Shaping a nanobody against PaaD

The target is the phenylacetic acid degradation protein PaaD from Cytophagales: MNTDNNPYASLLGIEVVEVSAGMARVKTRVAPQHTNHLGYTHGGFLYSVADYAFELASNSHGIDAVGLTTSMEFHRPSTVGTALEAVAREIHLGKNIATYHIEVMAENKRIASFTGTVYRKS

The starting binder is a nanobody, numbered sequentially along its chain: EVQLLESGGGLVQAGDSLRLSCAASGRPLSKHRMGWFRQAPGKEREFVAAILFGNGYAYYADSVKGRFTISRDNAKNTVYLQMNSLKPEDTAIYYCAAVPISVPGPISEPDGYNYWGQGTQVTVSS

Structure prediction before any mutation:
């Protein structure tokens, strides 16, 4: 499943698995162009994977939503060939403010955690 | 209660285009998620495209991305599927589906939708 709304995610090879009201799941596989100078997955790529799930979940209610604040913690390194999955879950849905939590996983191992808040143009 | 009626199907050659329409009656679509699904003979109904009527956010199956475009017309209470560069594997009955946006459910699964049209046949010959 894909969307025309995020050309950057398409450039990076991030695929949409599923979207529901307040939830999204995306997947990708780490490629050489996604790595830092040490051969580990770039933190910017991990951010982009989580951010795409965040975008899909926050826009899933039919109201345009834009990011206000994000924070991310990196727990484990990963390398080329690693299959990554990010799941966004809605923590709070208000009229103008909503908050989401995203886990980036390699199988059962937590690679990164992400929290984001959006402004809803209601 | 939403009633959906598809139209625009037909027989075309590979490489041709068709535009499907899904006219809704009973209720405005403004607070609905709309989807197009298709079913080829002997196969399960599969996701093609979806649109959130309120913000126009659209979703596509990988097999149709770049070839198909979903759109809506608020004044006509209608959803469209523009199908370009048609292939024989696009041959199917195409169904329009709807669900109120407040109802939880997956965008890409038939179980995520409450209302269905009767379908329109699209046949693509080589």
């Amino acid at each position: 499943m894909n969307t025309d709304n995020n050309p950057y995610a398409s450039l990076l090879g991030i695929e949409v698995v599923e979207v529901s009201a307040g939830m999204a799941r995306v997947k990708t596989r780490v490629a050489p162009q996604h790595t830092n100078h040490l051969g580990y997955t770039h933190g910017g790529f991990l951010y982009s994977v989580a951010d795409y799930a965040f975008e899909l979940a926050s826009n899933s209610h039919g109201i345009d939503a834009v990011g206000l604040t994000t924070s991310m913690e990196f727990h484990r390194p990963s390398t080329v060939g690693t299959a990554l999955e990010a799941v966004a879950r809605e923590i709070h849905l208000g009229k103008n403010i909503a908050t989401y939590h995203i886990e980036v996983m390699a199988e059962n191992k937590r690679i990164a955690s992400f929290t984001g808040t959006v402004y809803r143009k209601s | 209660e939403v009633q959906l009626l598809e139209s625009g199907g037909g027989l075309v050659q590979a490489g041709d285009s068709l535009r499907l329409s899904c006219a809704a009656s009973g209720r405005p679509l403004s607070k609905h998620r709309m989807g197009w699904f298709r079913q080829a003979p002997g196969k399960e109904r599969e996701f093609v495209a979806a649109i959130l009527f309120g913000n126009g956010y659209a979703y596509y199956a990988d097999s149709v991305k770049g070839r198909f475009t979903i759109s809506r017309d608020n004044a006509k209470n209608t959803v469209y599927l523009q199908m370009n560069s048609l292939k024989p594997e696009d041959t199917a009955i195409y169904y329009c589906a709807a669900v109120p946006i407040s109802v939880p459910g997956p965008i890409s699964e038939p179980d995520g939708y409450n209302y269905w049209g009767q379908g329109t046949q699209v046949t693509v010959s080589s």

The site comprises the target's N-terminal M1 to N5, strand residues E18 to S20 with neighboring A21, helix residues E55, L56, N59 and S60, and the loop H61 to D64. All structures and binding effects here are computed, not measured. Each candidate mutates the running best and is compared with it.

Q: Binder N55, in CDR2, hydrogen-bonds to the backbone of target N59 and G62 and rests against G62 and I63. Does N to Q at position 55 reduce affinity?

A: Yes, predicted affinity decreases. Glutamine bonds to the backbone of target N59 and I63, but the G62 bond disappears. The longer amide probably shifts the fit.

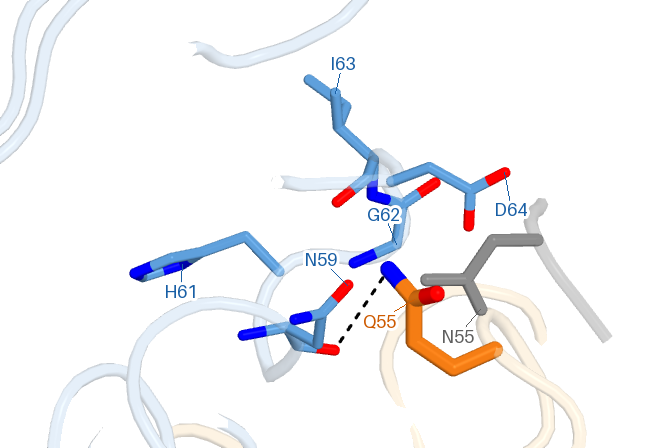
N to Q at position 55 near target N59 and H61 to D64, with the old side chain gray, the new one orange and the target blue. Dashes in these pictures mark polar contacts in a single prediction; the text goes by what most predictions agree on, which may be fewer bonds.

Q: Does N to M at position 55, replacing that same amide, improve binding, or is it a liability?

A: It is a large predicted liability, with no reliable binding mode. Methionine presumably cannot replace the amide's hydrogen bond.

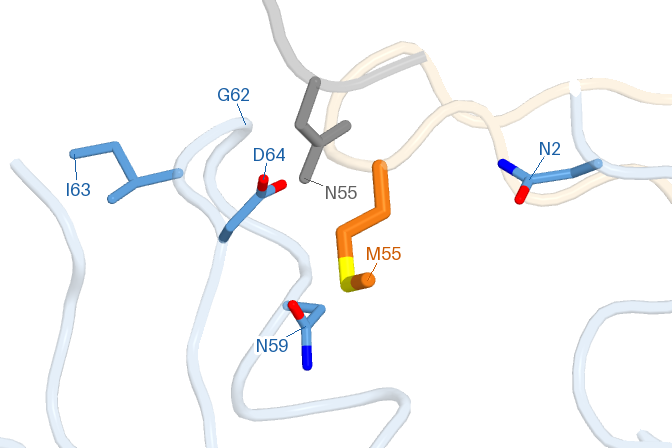
N to M at position 55, with target N59, G62 and I63.

Q: Is N to V at position 55 beneficial, detrimental or neutral?

A: Strongly detrimental in the model, which again cannot place the binder confidently. Together, these mutations suggest that both asparagine's polarity and its length matter.

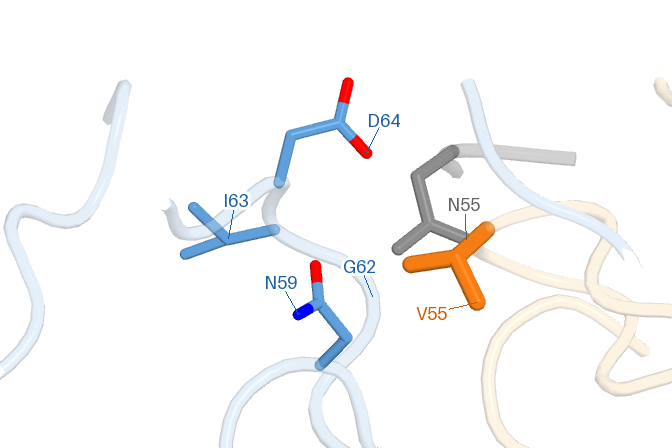
N to V at position 55, with target N59 and G62 to D64.

Q: Binder G105, in CDR3, hydrogen-bonds through its backbone to target S20. Does G to S at position 105 leave binding unchanged?

A: Yes, predicted binding is about the same. The bond survives, as it needs no side chain. The starting design remains the running best.

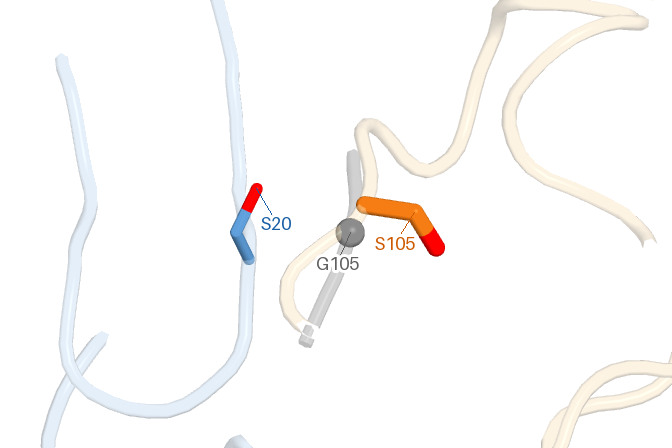
G to S at position 105, beside target S20.

Q: Binder A58, in CDR2, makes a backbone hydrogen bond to target T3. Does A to R at position 58 leave affinity intact?

A: Predicted affinity actually increases, and this becomes the running best. Arginine keeps that bond, adds a backbone bond to target N5 and forms a salt bridge with D4. Pairing with that acid likely helps secure the target's N-terminus.

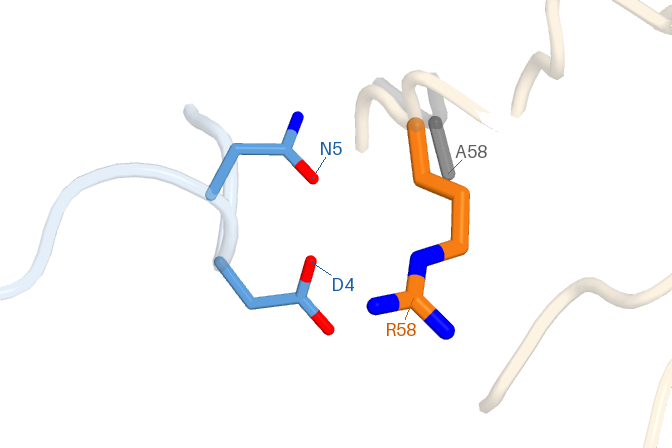
A to R at position 58, with target D4 and N5.

Q: Binder P104, in CDR3, has no consistent target contact. True or false: P to Q at position 104 would boost affinity.

A: False; predicted affinity falls sharply, and no dependable complex emerges. Proline's rigid ring may hold the loop in shape.

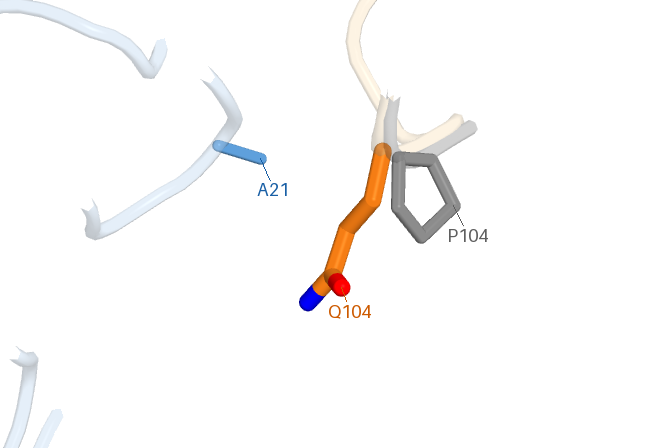
P to Q at position 104, overlaid on the earlier design's pose near target A21.

Q: Binder L52 lies against target S60 and G62, G105 bonds to S20, and I107 sits on V19, backbone bonded to backbone. Do L to F at position 52, G to Y at position 105 and I to V at position 107 together reduce affinity?

A: No, predicted affinity seems steady, and the running best stays. F52 covers the same residues, Y105 gives up the S20 bond, and V107 holds V19 while reaching target M1. Gains and losses may cancel.

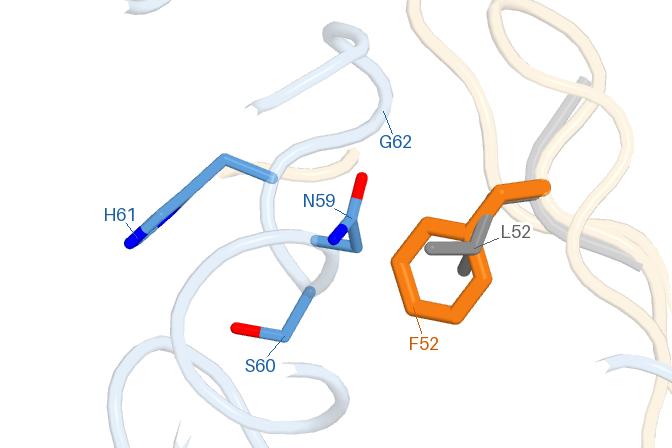
L to F at position 52, with target N59 to G62.

Q: Binder Y57, in CDR2, touches target N5, E55, L56 and N59, and hydrogen-bonds to E55. Does Y to S at position 57 help, or is it a liability?

A: It is a severe liability in the prediction, which finds no convincing docking. Serine is probably too small to span the N-terminus and helix as the ring does.

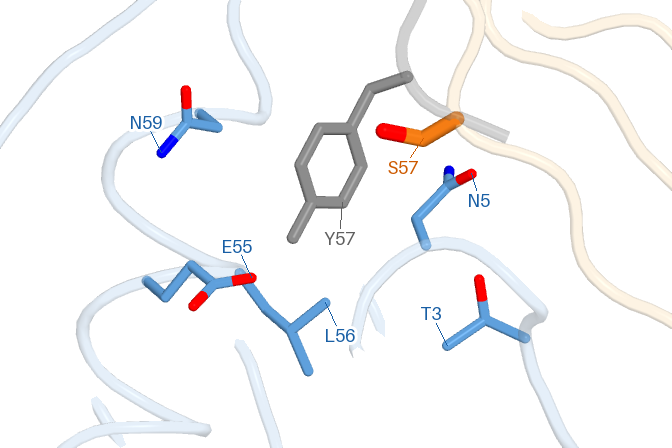
Y to S at position 57, with target N5, E55, L56 and N59.

Q: Binder K31, in CDR1, and V103, in CDR3, make no lasting contact, while I107 pairs with target V19. Which label fits K to R at position 31, V to T at position 103 and I to L at position 107 together: beneficial, detrimental or neutral?

A: Beneficial, as predicted, and all three enter the running best. R31 still has no stable contact, T103 grazes target A21, and L107 keeps the V19 pairing while adding M1. Better hydrophobic packing is plausible, but no single mutation can claim the credit.

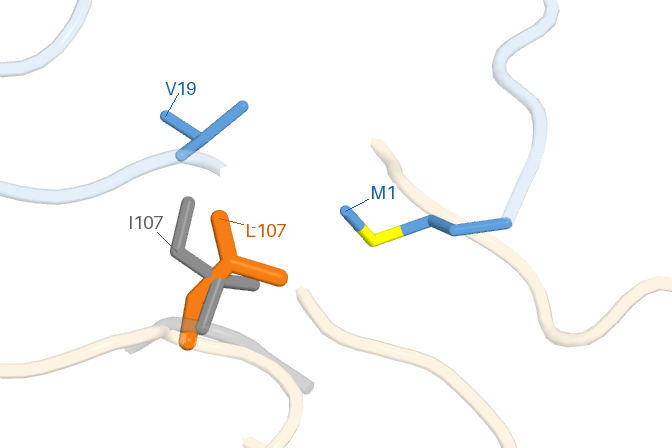
I to L at position 107, with target M1 and V19.

Q: Binder P104 still has no regular target contact. On this background, does P to Q at position 104 leave binding unchanged?

A: No, predicted binding goes down. Glutamine now touches target A21 and bonds to its backbone, but binder L107 leaves target M1. The new bond apparently cannot repay the loss of proline's stiffness.

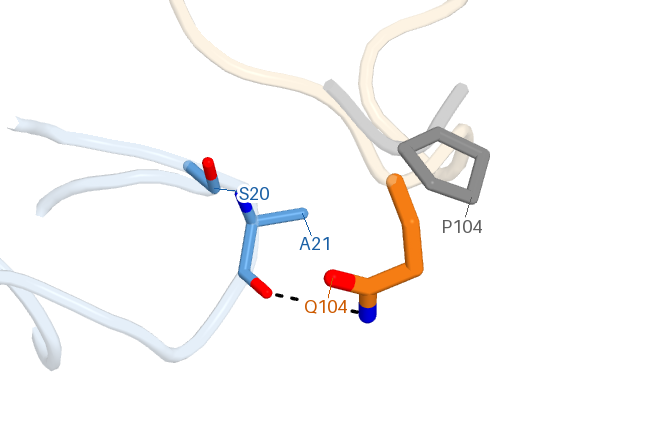
P to Q at position 104, with target S20 and A21.

Q: Binder L52 meets target S60 and G62, G54 skims G62, and I101 leans on H61. Do L to W at position 52, G to S at position 54 and I to L at position 101 leave affinity intact?

A: No, predicted affinity drops. W52 reaches target V19 and bonds to the S60 backbone, S54 bonds to the G62 backbone, and L101 stays on H61. However, binder N55 trades its bonds to target N59 and G62 for one to D64, so the added bulk may displace it.

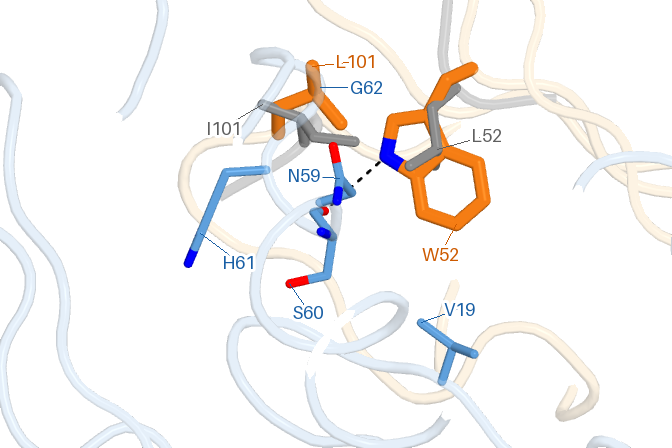
L to W at position 52 and I to L at position 101, with target V19 and N59 to G62.

Q: Binder S108, in CDR3, rests on target M1. True or false: S to Y at position 108 would boost affinity.

A: False; computed affinity goes far down. Tyrosine meets target V16 instead, while binder R58 loses its salt bridge and binder D62 and G105 lose hydrogen bonds. The ring seems to disturb the wider interface.

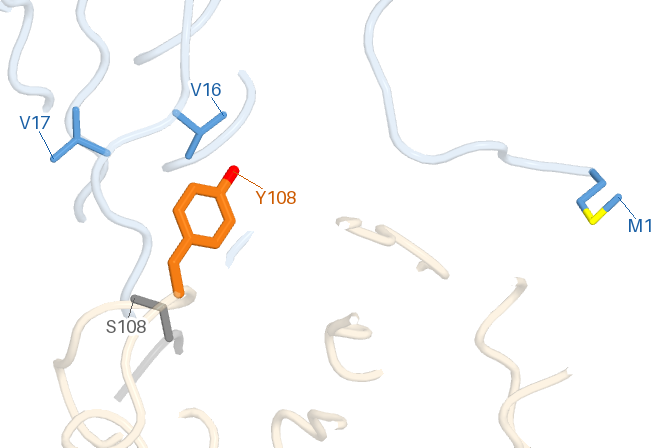
S to Y at position 108, with target M1, V16 and V17.

Q: Does S to W at position 108, that same spot beside target M1, reduce affinity?

A: Yes, predicted affinity decreases. Tryptophan touches target M1, V17 and E18, but binder F47 and L107 lose M1, and binder P106 loses E18. Both aromatics appear to disrupt neighboring contacts, though size alone cannot explain why tyrosine fares worse.

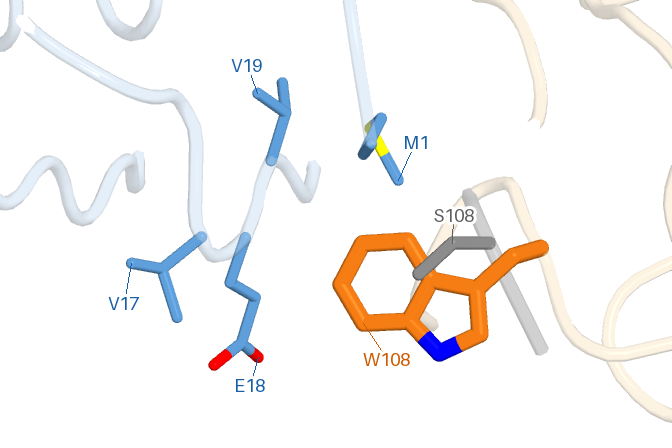
S to W at position 108, with target M1 and V17 to V19.

Q: Binder R58 pairs with target D4, P104 has no settled contact, and L107 covers M1 and V19. Do R to T at position 58, P to R at position 104 and L to I at position 107 help, or are they a liability?

A: They are a major predicted liability. T58 keeps the backbone bonds but lacks the salt bridge, and I107 loses target M1, although R104 bonds to target A21 and pairs with E90. Undoing earlier mutations and removing the proline could each contribute.

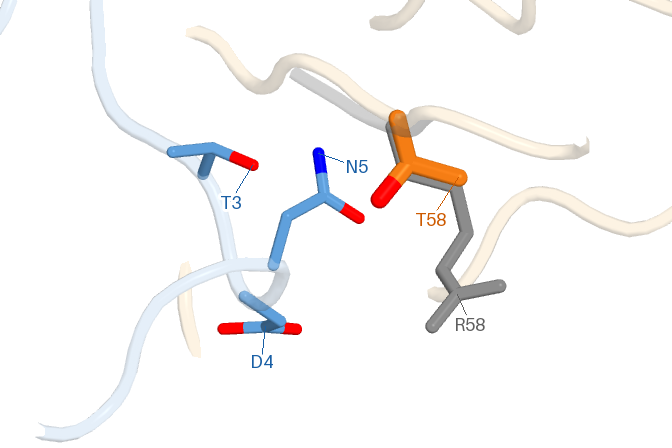
R to T at position 58, with target T3 to N5.

Q: Binder G56, in CDR2, only brushes target N5. Is G to S at position 56 beneficial, detrimental or neutral?

A: Highly detrimental, by prediction. S56 gains a backbone bond to target N5, and binder L107 loses M1. These contacts hardly explain so large a fall; perhaps the turn needs glycine's flexibility.

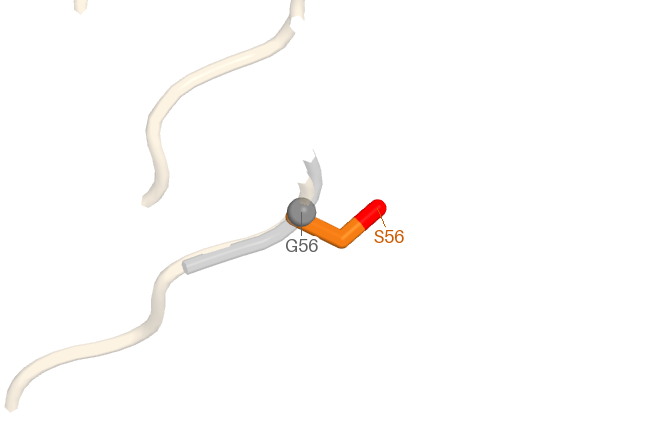
G to S at position 56, with no target residue near enough to draw.

Q: In the binder's CDR3, S102 and G112 lack persistent contacts and T103 grazes target A21. Do S to T at position 102, T to V at position 103 and G to A at position 112 leave binding unchanged?

A: No, modelled binding goes down. None of the new residues engages the target steadily, and binder L107 slips off M1. The cause is unclear, but may lie in loop shape.

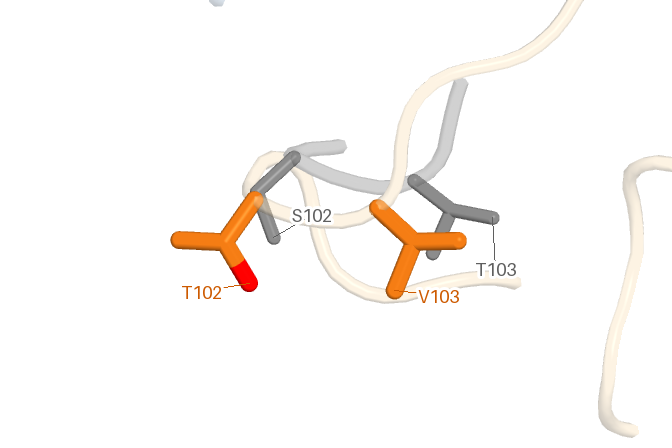
S to T at position 102 and T to V at position 103, with no target residue within drawing range.

Q: Binder I101, in CDR3, leans on target H61. Does I to P at position 101 leave affinity intact?

A: Predicted affinity actually rises, giving a new running best. Proline has little contact with H61, but binder S102 now hydrogen-bonds to it and binder R31 settles against target I63. Proline probably positions its neighbors.

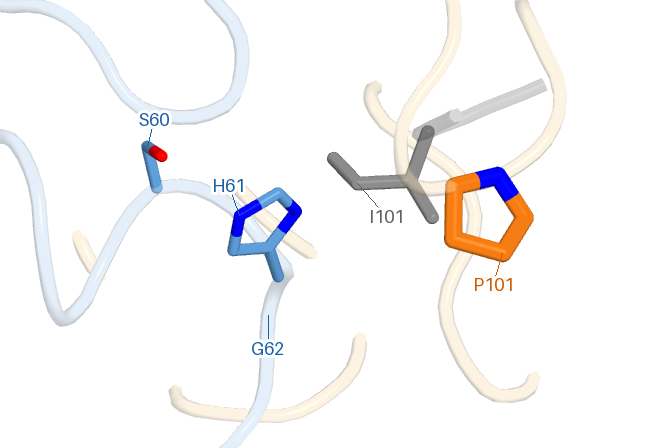
I to P at position 101, with target S60 to G62.

Q: Binder L52 contacts target S60 and G62, S102 bonds to H61, and G105 now lightly touches V19 and S20. True or false: L to R at position 52, S to Y at position 102 and G to N at position 105 would boost affinity.

A: False; predicted affinity plunges, with no trustworthy arrangement of the pair. A charge in leucine's place or loss of the H61 bond could be responsible, but the mutations are not tested separately.

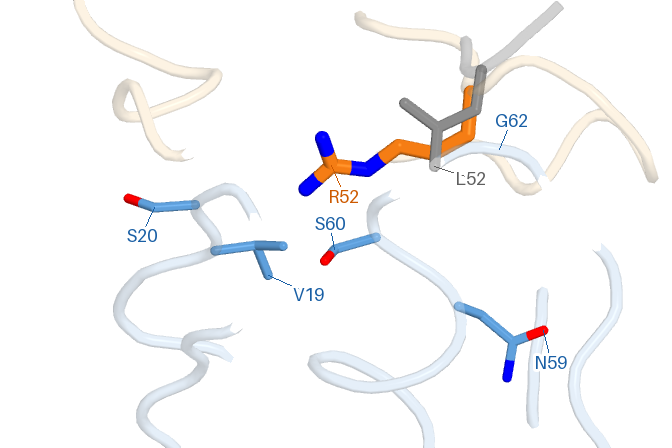
L to R at position 52, overlaid on the earlier design's pose near target V19, S20, N59, S60 and G62.

The best design overall carries R31, R58, P101, T103 and L107. It is predicted to bind far better than the start, with a confidently modelled interface: EVQLLESGGGLVQAGDSLRLSCAASGRPLSRHRMGWFRQAPGKEREFVAAILFGNGYRYYADSVKGRFTISRDNAKNTVYLQMNSLKPEDTAIYYCAAVPPSTPGPLSEPDGYNYWGQGTQVTVSS

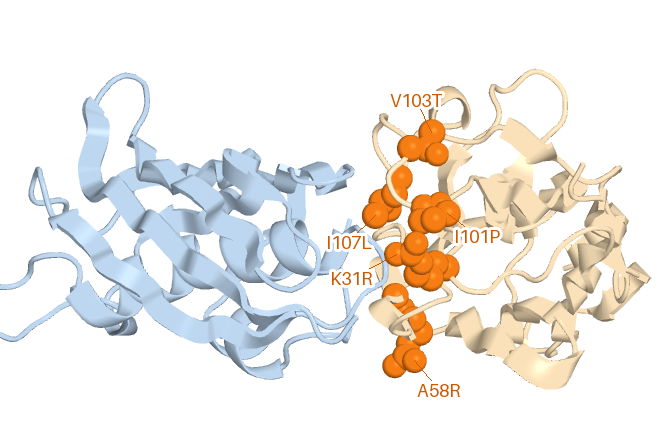
The final complex, with the target pale blue, the binder pale orange and the side chains that differ from the start as orange spheres.

The predictions favor a CDR2 with a short amide at 55 for the target's N59 backbone, glycine at 56, tyrosine at 57 against target E55 and N59, and arginine at 58 for target D4. Binder L52 supplies nonpolar packing on target S60 and G62, Y59 covers target M1 and V19, and framework Y60, D62 and K65 hold target N2.

In CDR3, they favor prolines at 101 and 104, a small hydrogen-bonding residue at 102 for target H61, and an aliphatic residue at 107 against target V19 and M1. They disfavor nonpolar or longer side chains at 55, shrinking 57, aromatics at 108, and new contacts that come at the cost of established ones.